Mutating a minibinder against a Gemmiger DUF3783 protein

The target was the DUF3783 domain-containing protein from Gemmiger.

Target sequence: MKAHIHQDPRALLLWGIFPETPGCDELLRRAAAFRLNPRFVGAADFDTTIGDLCAGKASVPVQNLPDPLPLADTRAMIVGGLRYDNGDLNAWLDAVKKTGLTFPVRAAVTPTSAAWTLGHLLEELSAEHAALGSSQAEQAQ

Starting binder sequence: SPIVERMLKRNLYAWDLLQEIKKSKSKKEREKKLQKIELVLNMQIRKMKDPKEKQEAEEGLEELARRIRAQ

A model of the two together, with the target as the first chain:
Amino acid sequence: MKAHIHQDPRALLLWGIFPETPGCDELLRRAAAFRLNPRFVGAADFDTTIGDLCAGKASVPVQNLPDPLPLADTRAMIVGGLRYDNGDLNAWLDAVKKTGLTFPVRAAVTPTSAAWTLGHLLEELSAEHAALGSSQAEQAQ
Amino acid sequence: SPIVERMLKRNLYAWDLLQEIKKSKSKKEREKKLQKIELVLNMQIRKMKDPKEKQEAEEGLEELARRIRAQ
């Protein structure tokens, strides 16, 4: 079948957070209200595409892991299947704030990033996060 | 621009900055936030492979910046 019509799969990929983390139960309850299928992702998922992860497919074996891992100490959230033009994405982002959990790195799935591996997306987000941090430190001086 | 929109969705921190700019009354604050958006989007643009998409993204970001600075 075709289709990974990826605007269709409502998914929530969670990096750097675990089911036991305080606030995670509330996050998952809110995700269910948005019909988002949650998935905790980690290093074992690095070579699997975002699209396949969002579709619930089993991860492929990892060949090589970077050292250090991108965003090793940072929570990240990747959400798919929500539209911003009808307010769903903004409503979801507001709902996340109410859980008390912070996600310094947040992404929505796009047609381009759906084809990337988790590792590739996390490396890109890590570089952007680091650049923003350096810019803020310079402005504070 | 649809391509700029997709770039902002890839990094929702930048998306949030754009929403804050739309509500801001301060030119100084809008410029600071715009510079962060430009930092993120230029990093994304630099890695684009398709020259047409890259050009569209560059033009879209320039138009976005122009509109924000004209407020």
């Amino acid at each position: 079948m075709k289709a990974h019509i990826h605007q269709d799969p409502r998914a929530l990929l969670l990096w750097g957070i675990f089911p036991e983390t305080p606030g995670c139960d509330e996050l998952l309850r809110r995700a269910a209200a948005f019909r988002l299928n949650p998935r905790f992702v980690g290093a074992a998922d690095f070579d699997t595409t975002i699209g396949d992860l969002c579709a619930g497919k089993a991860s492929v074996p990892v060949q090589n892991l970077p050292d250090p891992l991108p965003l090793a100490d940072t929570r990240a959230m990747i959400v798919g299947g929500l539209r911003y033009d009808n307010g769903d994405l903004n409503a979801w982002l507001d709902a996340v704030k109410k859980t008390g959990l912070t996600f310094p790195v947040r992404a929505a799935v796009t047609p381009t990033s759906a084809a990337w591996t988790l590792g590739h997306l996390l490396e890109e987000l890590s570089a952007e996060h680091a650049a923003l941090g350096s810019s803020q430190a310079e402005q504070a001086q | 621009s649809p391509i700029v929109e997709r770039m902002l969705k890839r990094n929702l921190y930048a998306w949030d900055l754009l929403q804050e700019i739309k509500k801001s009354k301060s030119k100084k604050e809008r410029e600071k936030k715009l510079q962060k958006i430009e930092l993120v989007l230029n990093m994304q643009i630099r890695k684009m492979k398709d020259p047409k998409e890259k050009q569209e993204a560059e033009e879209g970001l320039e138009e976005l910046a122009r509109r924000i600075r004209a407020q």

Every complex described here was modelled, and every binding outcome was predicted from those models rather than measured.

The first step made the binder mutations Tyr13→Glu + Gln44→Asn. Tyr13, in helix 2, had rested on target Leu132, while Gln44, in helix 3, had grazed target Glu128. Predicted affinity stood about level with that of the starting design, which remained the baseline. Glu13 kept the Leu132 contact and hydrogen-bonded to target His129, and Asn44 bonded to Glu128, but these additions brought no clear net benefit.

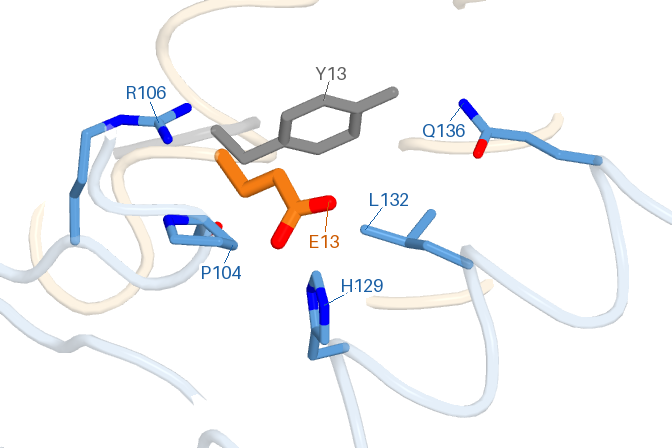
Tyr13→Glu near target His129 and Leu132, with the old side chain gray, the new one orange and target residues blue. Here and below, any dashes link polar atoms that lie close in one sampled model; the text follows the consensus of the predictions, so the two can differ.

Arg10→His changed a helix 1 residue that lay against target Trp116 and Leu121 and formed salt bridges with target Glu124 and Glu128. The mutation was predicted to disfavor complex formation and was dropped. Histidine touched target Trp116 and Leu125 and hydrogen-bonded to Glu128, but the salt bridges were gone. A shorter, mostly neutral side chain probably suited this acidic patch less well.

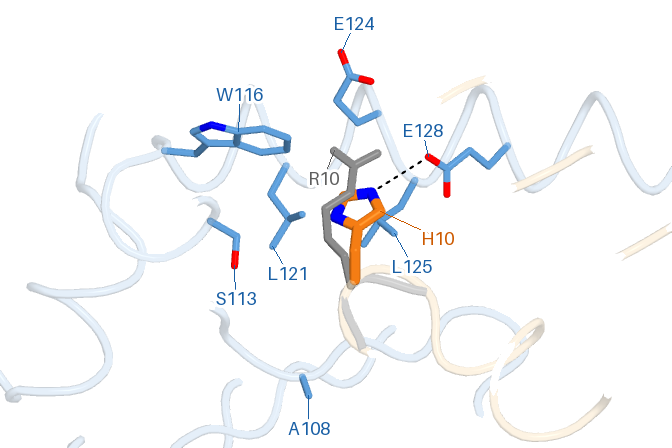
Arg10→His among target Trp116, Glu124, Leu125 and Glu128.

Leu12→Ile altered a helix 2 residue nestled among target Leu89, Leu93, Arg106, Ala107 and Ala108, its backbone hydrogen-bonded to that of Arg106. The computed effect was to reduce binding sharply, and leucine stayed. The variant could not be placed reliably on the target. Isoleucine is similarly hydrophobic but branches nearer the backbone, so shape may have been the difficulty.

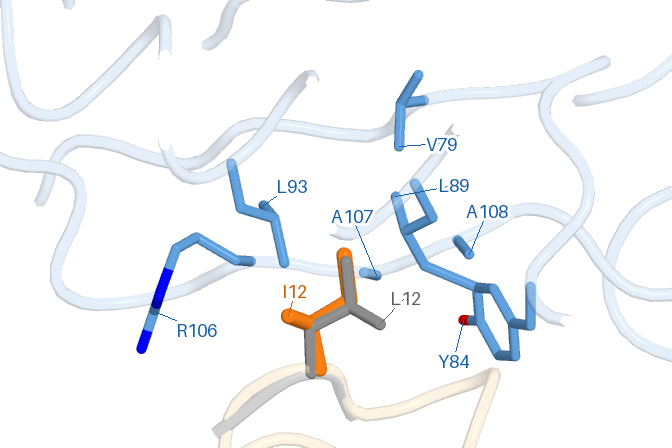
Leu12→Ile beside target Leu89, Leu93 and Arg106.

Asp16→Asn removed the charge from a helix 2 residue that formed a salt bridge with target Arg106. Predicted binding deteriorated greatly, and aspartate was retained. No dependable model of the complex emerged, but the two side chains are so alike in size that the lost charge was the likeliest cause.

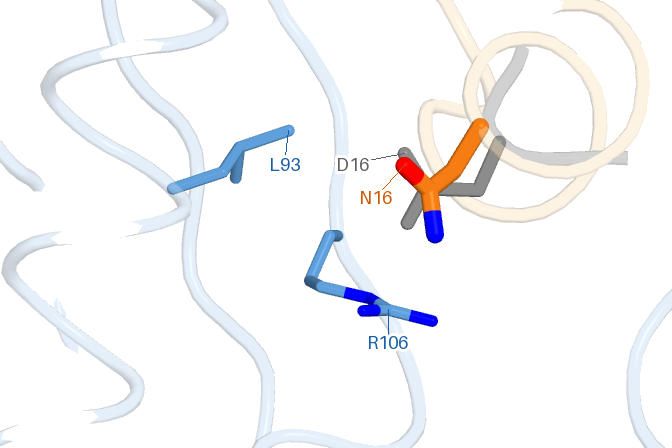
Asp16→Asn with target Leu93 and Arg106.

Glu5→Met replaced a helix 1 residue that both touched and hydrogen-bonded to target Tyr84. Carrying it, the binder was expected to interact more strongly than the baseline did, and this variant became the new baseline. Methionine gave up the hydrogen bond but stayed against Tyr84. Its flexible, nonpolar side chain was plausibly a better partner for an aromatic ring than a carboxylate was.

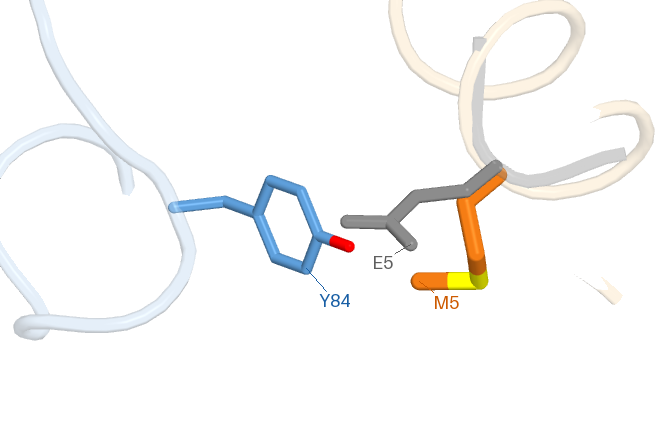
Glu5→Met next to target Tyr84.

The next step combined Met5→Arg + Tyr13→Gln. Met5 had leaned on target Tyr84, and Tyr13 had touched target Leu132 and, in this baseline, hydrogen-bonded to target Gln136. Predicted affinity fell below the baseline's, so neither mutation was kept. Arg5 still met Tyr84 and Gln13 still met Leu132, but the Gln136 bond disappeared. Either returning a charge to position 5 or removing the tyrosine could have been responsible.

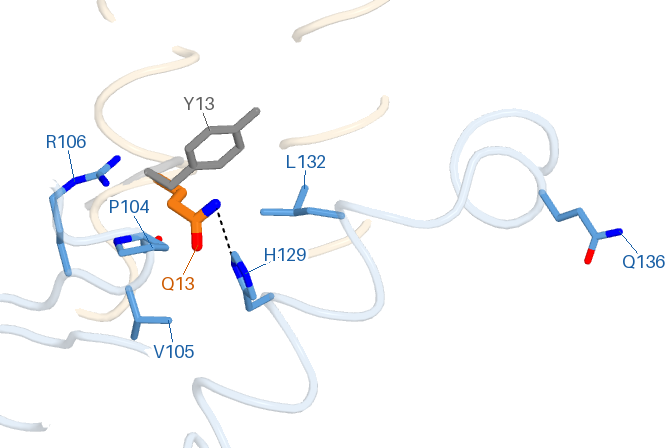
Tyr13→Gln near target Leu132 and Gln136.

Leu39→Lys + Gln44→Glu put new charges on helix 3, where Leu39 had contacted target Ala131 and Leu132 and Gln44 had brushed target Glu128. The pair was predicted to disfavor complex formation strongly and was discarded. There was no trustworthy arrangement to inspect. Repulsion between binder Glu44 and target Glu128 was one possibility, although this step could not separate the mutations.

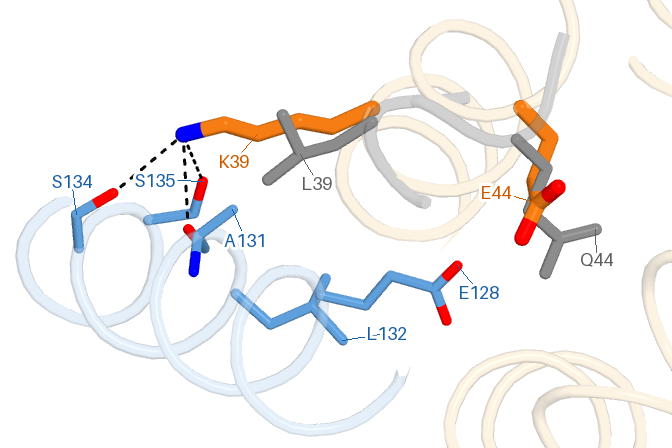
Leu39→Lys + Gln44→Glu with target Glu128, Ala131 and Leu132.

Arg10→Thr shortened the side chain that lay on target Trp116 and paired with target Glu124 and Glu128. Its modelled effect was a large reduction in binding, so arginine remained. Threonine touched only target Thr110. As with histidine, the loss of arginine's reach and charge offered a likely explanation.

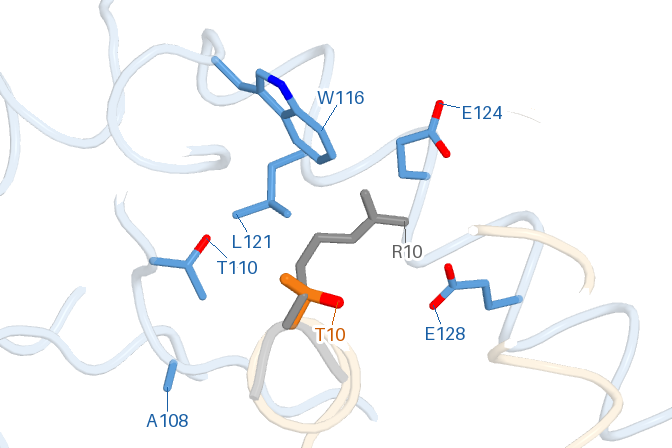
Arg10→Thr with target Thr110, Trp116, Glu124 and Glu128.

Leu12→Phe + Gln35→Asn changed the leucine seated by target Leu89 and Leu93, along with a helix 3 glutamine that only just reached target Gln139. Predicted binding deteriorated severely, and the baseline was unchanged. The modelling found no convincing placement. An oversized ring at position 12 seemed more suspect than the peripheral mutation, but neither was tested alone.

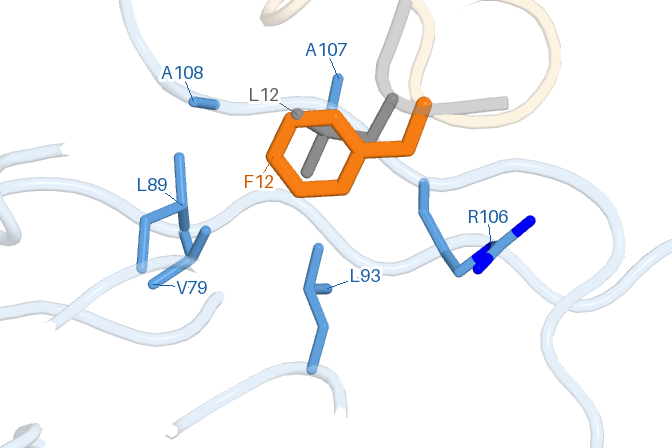
Leu12→Phe among target Leu89, Leu93 and Ala108.

Met5→Leu + Val40→Tyr altered the contact with target Tyr84 and a helix 3 valine lying against target Glu128 and Leu132. With both, the binder formed a far weaker computed interaction than the baseline, and they were set aside. Leu5 still touched Tyr84, whereas Tyr40 kept Glu128 but lost Leu132. Binder Met43 and Lys47 also lost their packing against target Ala127 and Glu124, respectively. The bulky tyrosine may have displaced helix 3, though a cost from Leu5 could not be excluded.

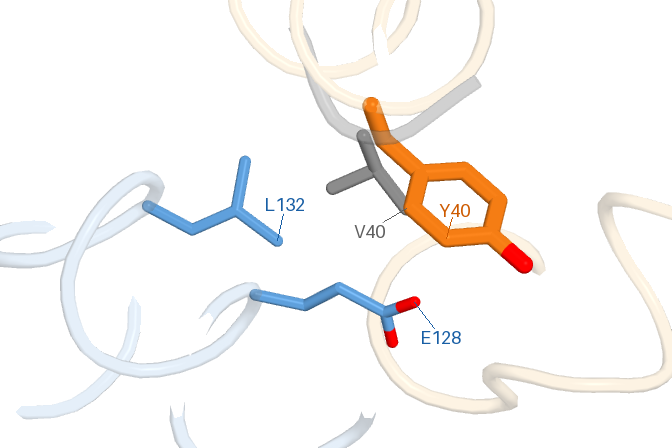
Val40→Tyr beside target Glu128 and Leu132.

Lys47→Tyr replaced a helix 3 lysine that lay along target Glu124 and formed a salt bridge with it. Predicted affinity stood far below the baseline's, and lysine was kept. The variant's contacts could not be established, but a neutral ring presumably could not replace the attraction between opposite charges.

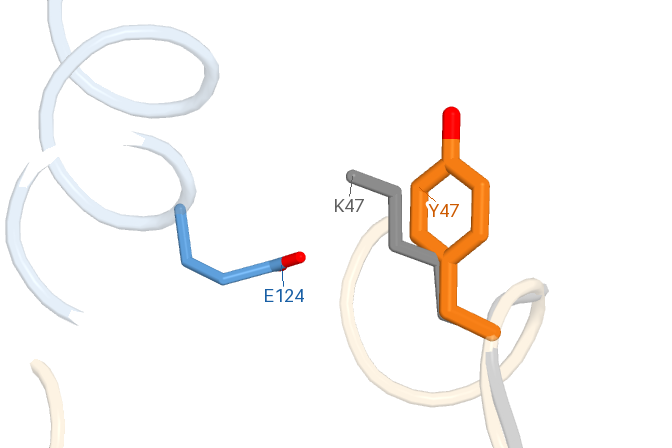
Lys47→Tyr with target Glu124.

Tyr13→Glu was then tried alone, replacing the tyrosine that touched target Leu132 and bonded to target Gln136. It was predicted to favor complex formation strongly and joined Met5 in the baseline. Glu13 lay against target Leu132 and His129 and hydrogen-bonded to the histidine, probably a good partner for its carboxylate. Binder Asn11 and Lys32 also gained contacts with target Leu125 and Gln139, respectively. The same contacts had appeared in the first step, so they could not fully explain the gain. Asn44 may have offset it there, or it may have depended on Met5.

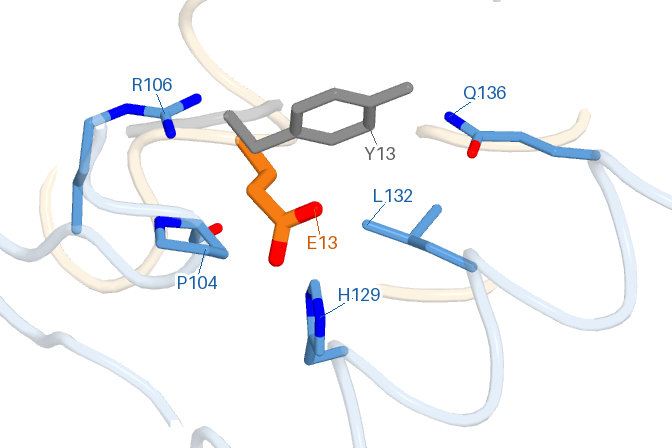
Tyr13→Glu with target His129, Leu132 and Gln136.

Glu13→Thr + Leu39→Gln changed that glutamate, paired with target His129, and a leucine now touching target Ala131. The predicted effect was to reduce binding greatly, and neither was adopted. Thr13 kept target Leu132 and hydrogen-bonded to target Arg106 and the Pro104 backbone, but lost His129, while Gln39 still met Ala131. Binder Arg10 and Asn11 slipped away from target Ser113 and Leu125. Losing His129 was a plausible cause, although the mutations were not separated.

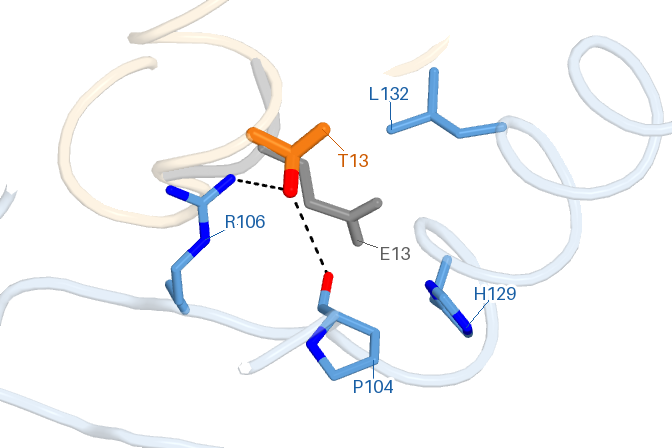
Glu13→Thr near target Pro104, Arg106, His129 and Leu132.

Met5→Arg + Leu12→Tyr revisited the methionine on target Tyr84 and the leucine among target Leu89, Leu93 and Ala108. Binding was expected to deteriorate steeply, and the baseline stood. No reliable complex was obtained. A large ring with a polar hydroxyl may have fitted poorly in the leucine's site, and Arg5 may have added to the cost.

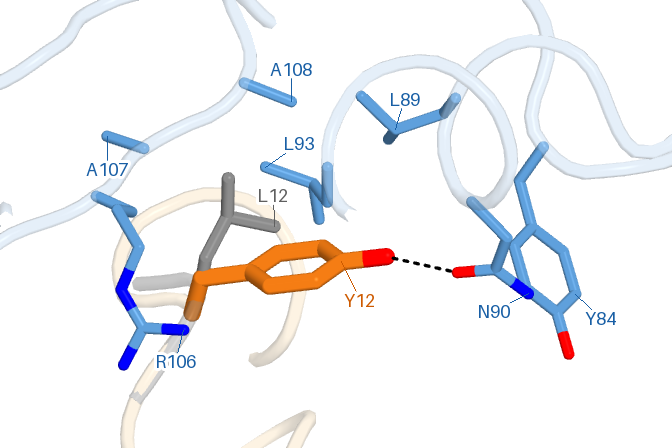
Leu12→Tyr among target Tyr84, Leu89, Asn90 and Leu93.

Leu12→Lys put a charge in place of the same leucine, which also touched target Arg106. The binder's predicted interaction was much weaker than the baseline's, and leucine again stayed. Its position on the target was uncertain, but burying a positive charge among nonpolar groups and beside an arginine would probably be costly.

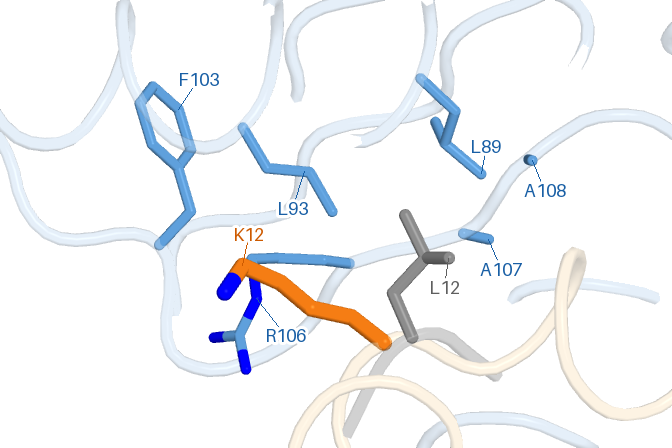
Leu12→Lys laid onto the earlier design's pose, with target Leu89, Leu93 and Arg106.

Asn11→Lys changed the loop residue between helices 1 and 2, which touched target Leu125 and hydrogen-bonded to target Glu128. Computed affinity lay far below the baseline's, so asparagine was retained. Lysine bonded to the Leu125 backbone and touched target Glu128 and His129 without forming a salt bridge. Binder Glu13 lost its His129 hydrogen bond and paired with target Arg106, while binder Leu12 lost target Leu89. The longer side chain seemed to have unsettled its neighbors.

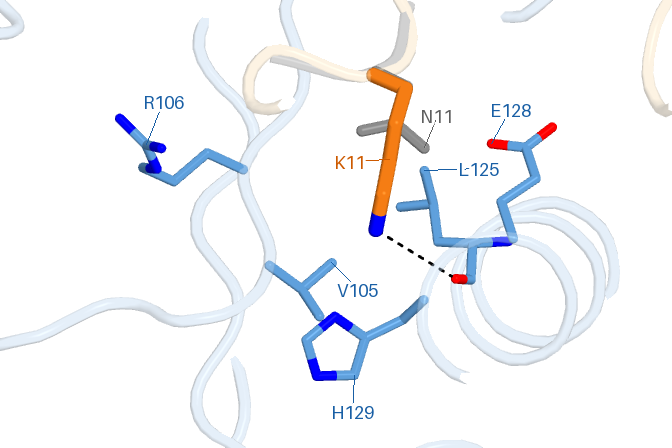
Asn11→Lys near target Leu125, Glu128 and His129.

Arg6→Asp + Lys9→Leu altered helix 1. Arg6 had only skimmed target Thr110 and Pro111, while Lys9 had contacted target Tyr84 and Ala108, with a backbone hydrogen bond to the latter. The pair was predicted to favor complex formation and entered the baseline. Asp6 hydrogen-bonded to target Thr110 and Thr112, including the Thr112 backbone, and Leu9 preserved the lysine's contacts. Binder Arg10 gained Thr112 but lost its salt bridge to target Glu128. The benefit could have come from aspartate's new bonds, from a nonpolar residue beside Tyr84, or from both.

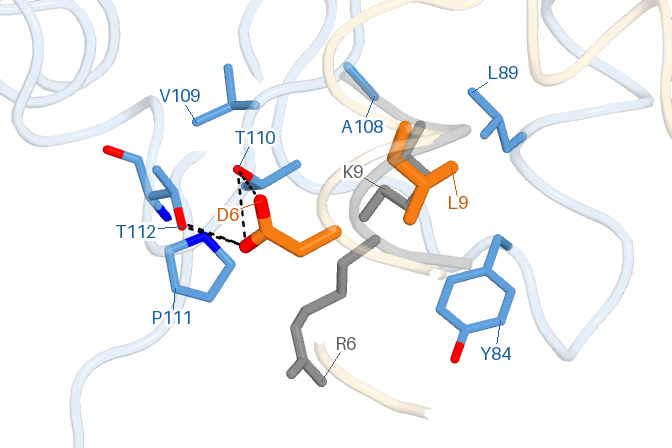
Arg6→Asp + Lys9→Leu with target Tyr84, Ala108, Thr110 and Thr112.

Leu39→Lys, alone this time, replaced the leucine resting on target Ala131 and Leu132. Predicted binding persisted essentially unchanged, and the baseline kept leucine. Lysine lost Leu132 but stayed against Ala131 and hydrogen-bonded to its backbone, apparently an even trade. This pointed toward Gln44→Glu as the costly half of the earlier pair, although the baseline had changed since.

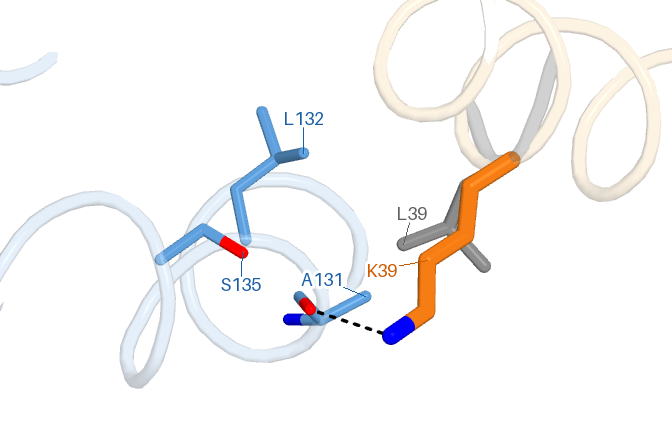
Leu39→Lys beside target Ala131, Leu132 and Ser135.

The best design overall carried Glu5→Met + Arg6→Asp + Lys9→Leu + Tyr13→Glu. Its interface was modelled with confidence, and it was predicted to bind far better than the starting design.

Final binder sequence: SPIVMDMLLRNLEAWDLLQEIKKSKSKKEREKKLQKIELVLNMQIRKMKDPKEKQEAEEGLEELARRIRAQ

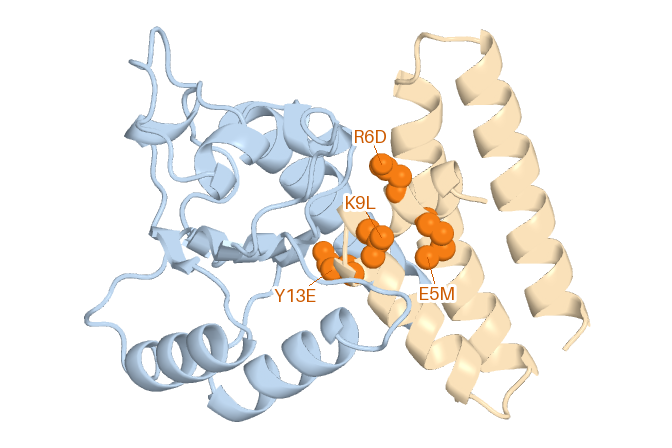
The whole final complex, with the target pale blue, the binder pale orange and side chains that differ from the start as orange spheres.

For this target, the predictions favored a binder anchored around the turn between helices 1 and 2. That meant a long arginine at position 10 reaching target Trp116, a compact asparagine at 11 bonding to target Glu128, and leucine at 12 in the nonpolar site by target Leu93. Every variant with a differently branched, aromatic or charged residue at 12 fared far worse. Acidic side chains were favored at 13 and 16, facing target His129 and Arg106. On helix 1, the predictions preferred methionine at 5 against target Tyr84 and, tested only together, aspartate at 6 and leucine at 9.

Along helix 3, they favored keeping lysine at 47 opposite target Glu124, while position 39 tolerated either leucine or lysine. They argued against removing the charges at binder positions 10, 16 and 47 and, less certainly because the evidence came from paired mutations, against a bulky ring at 40 or an acid at 44 beside target Glu128.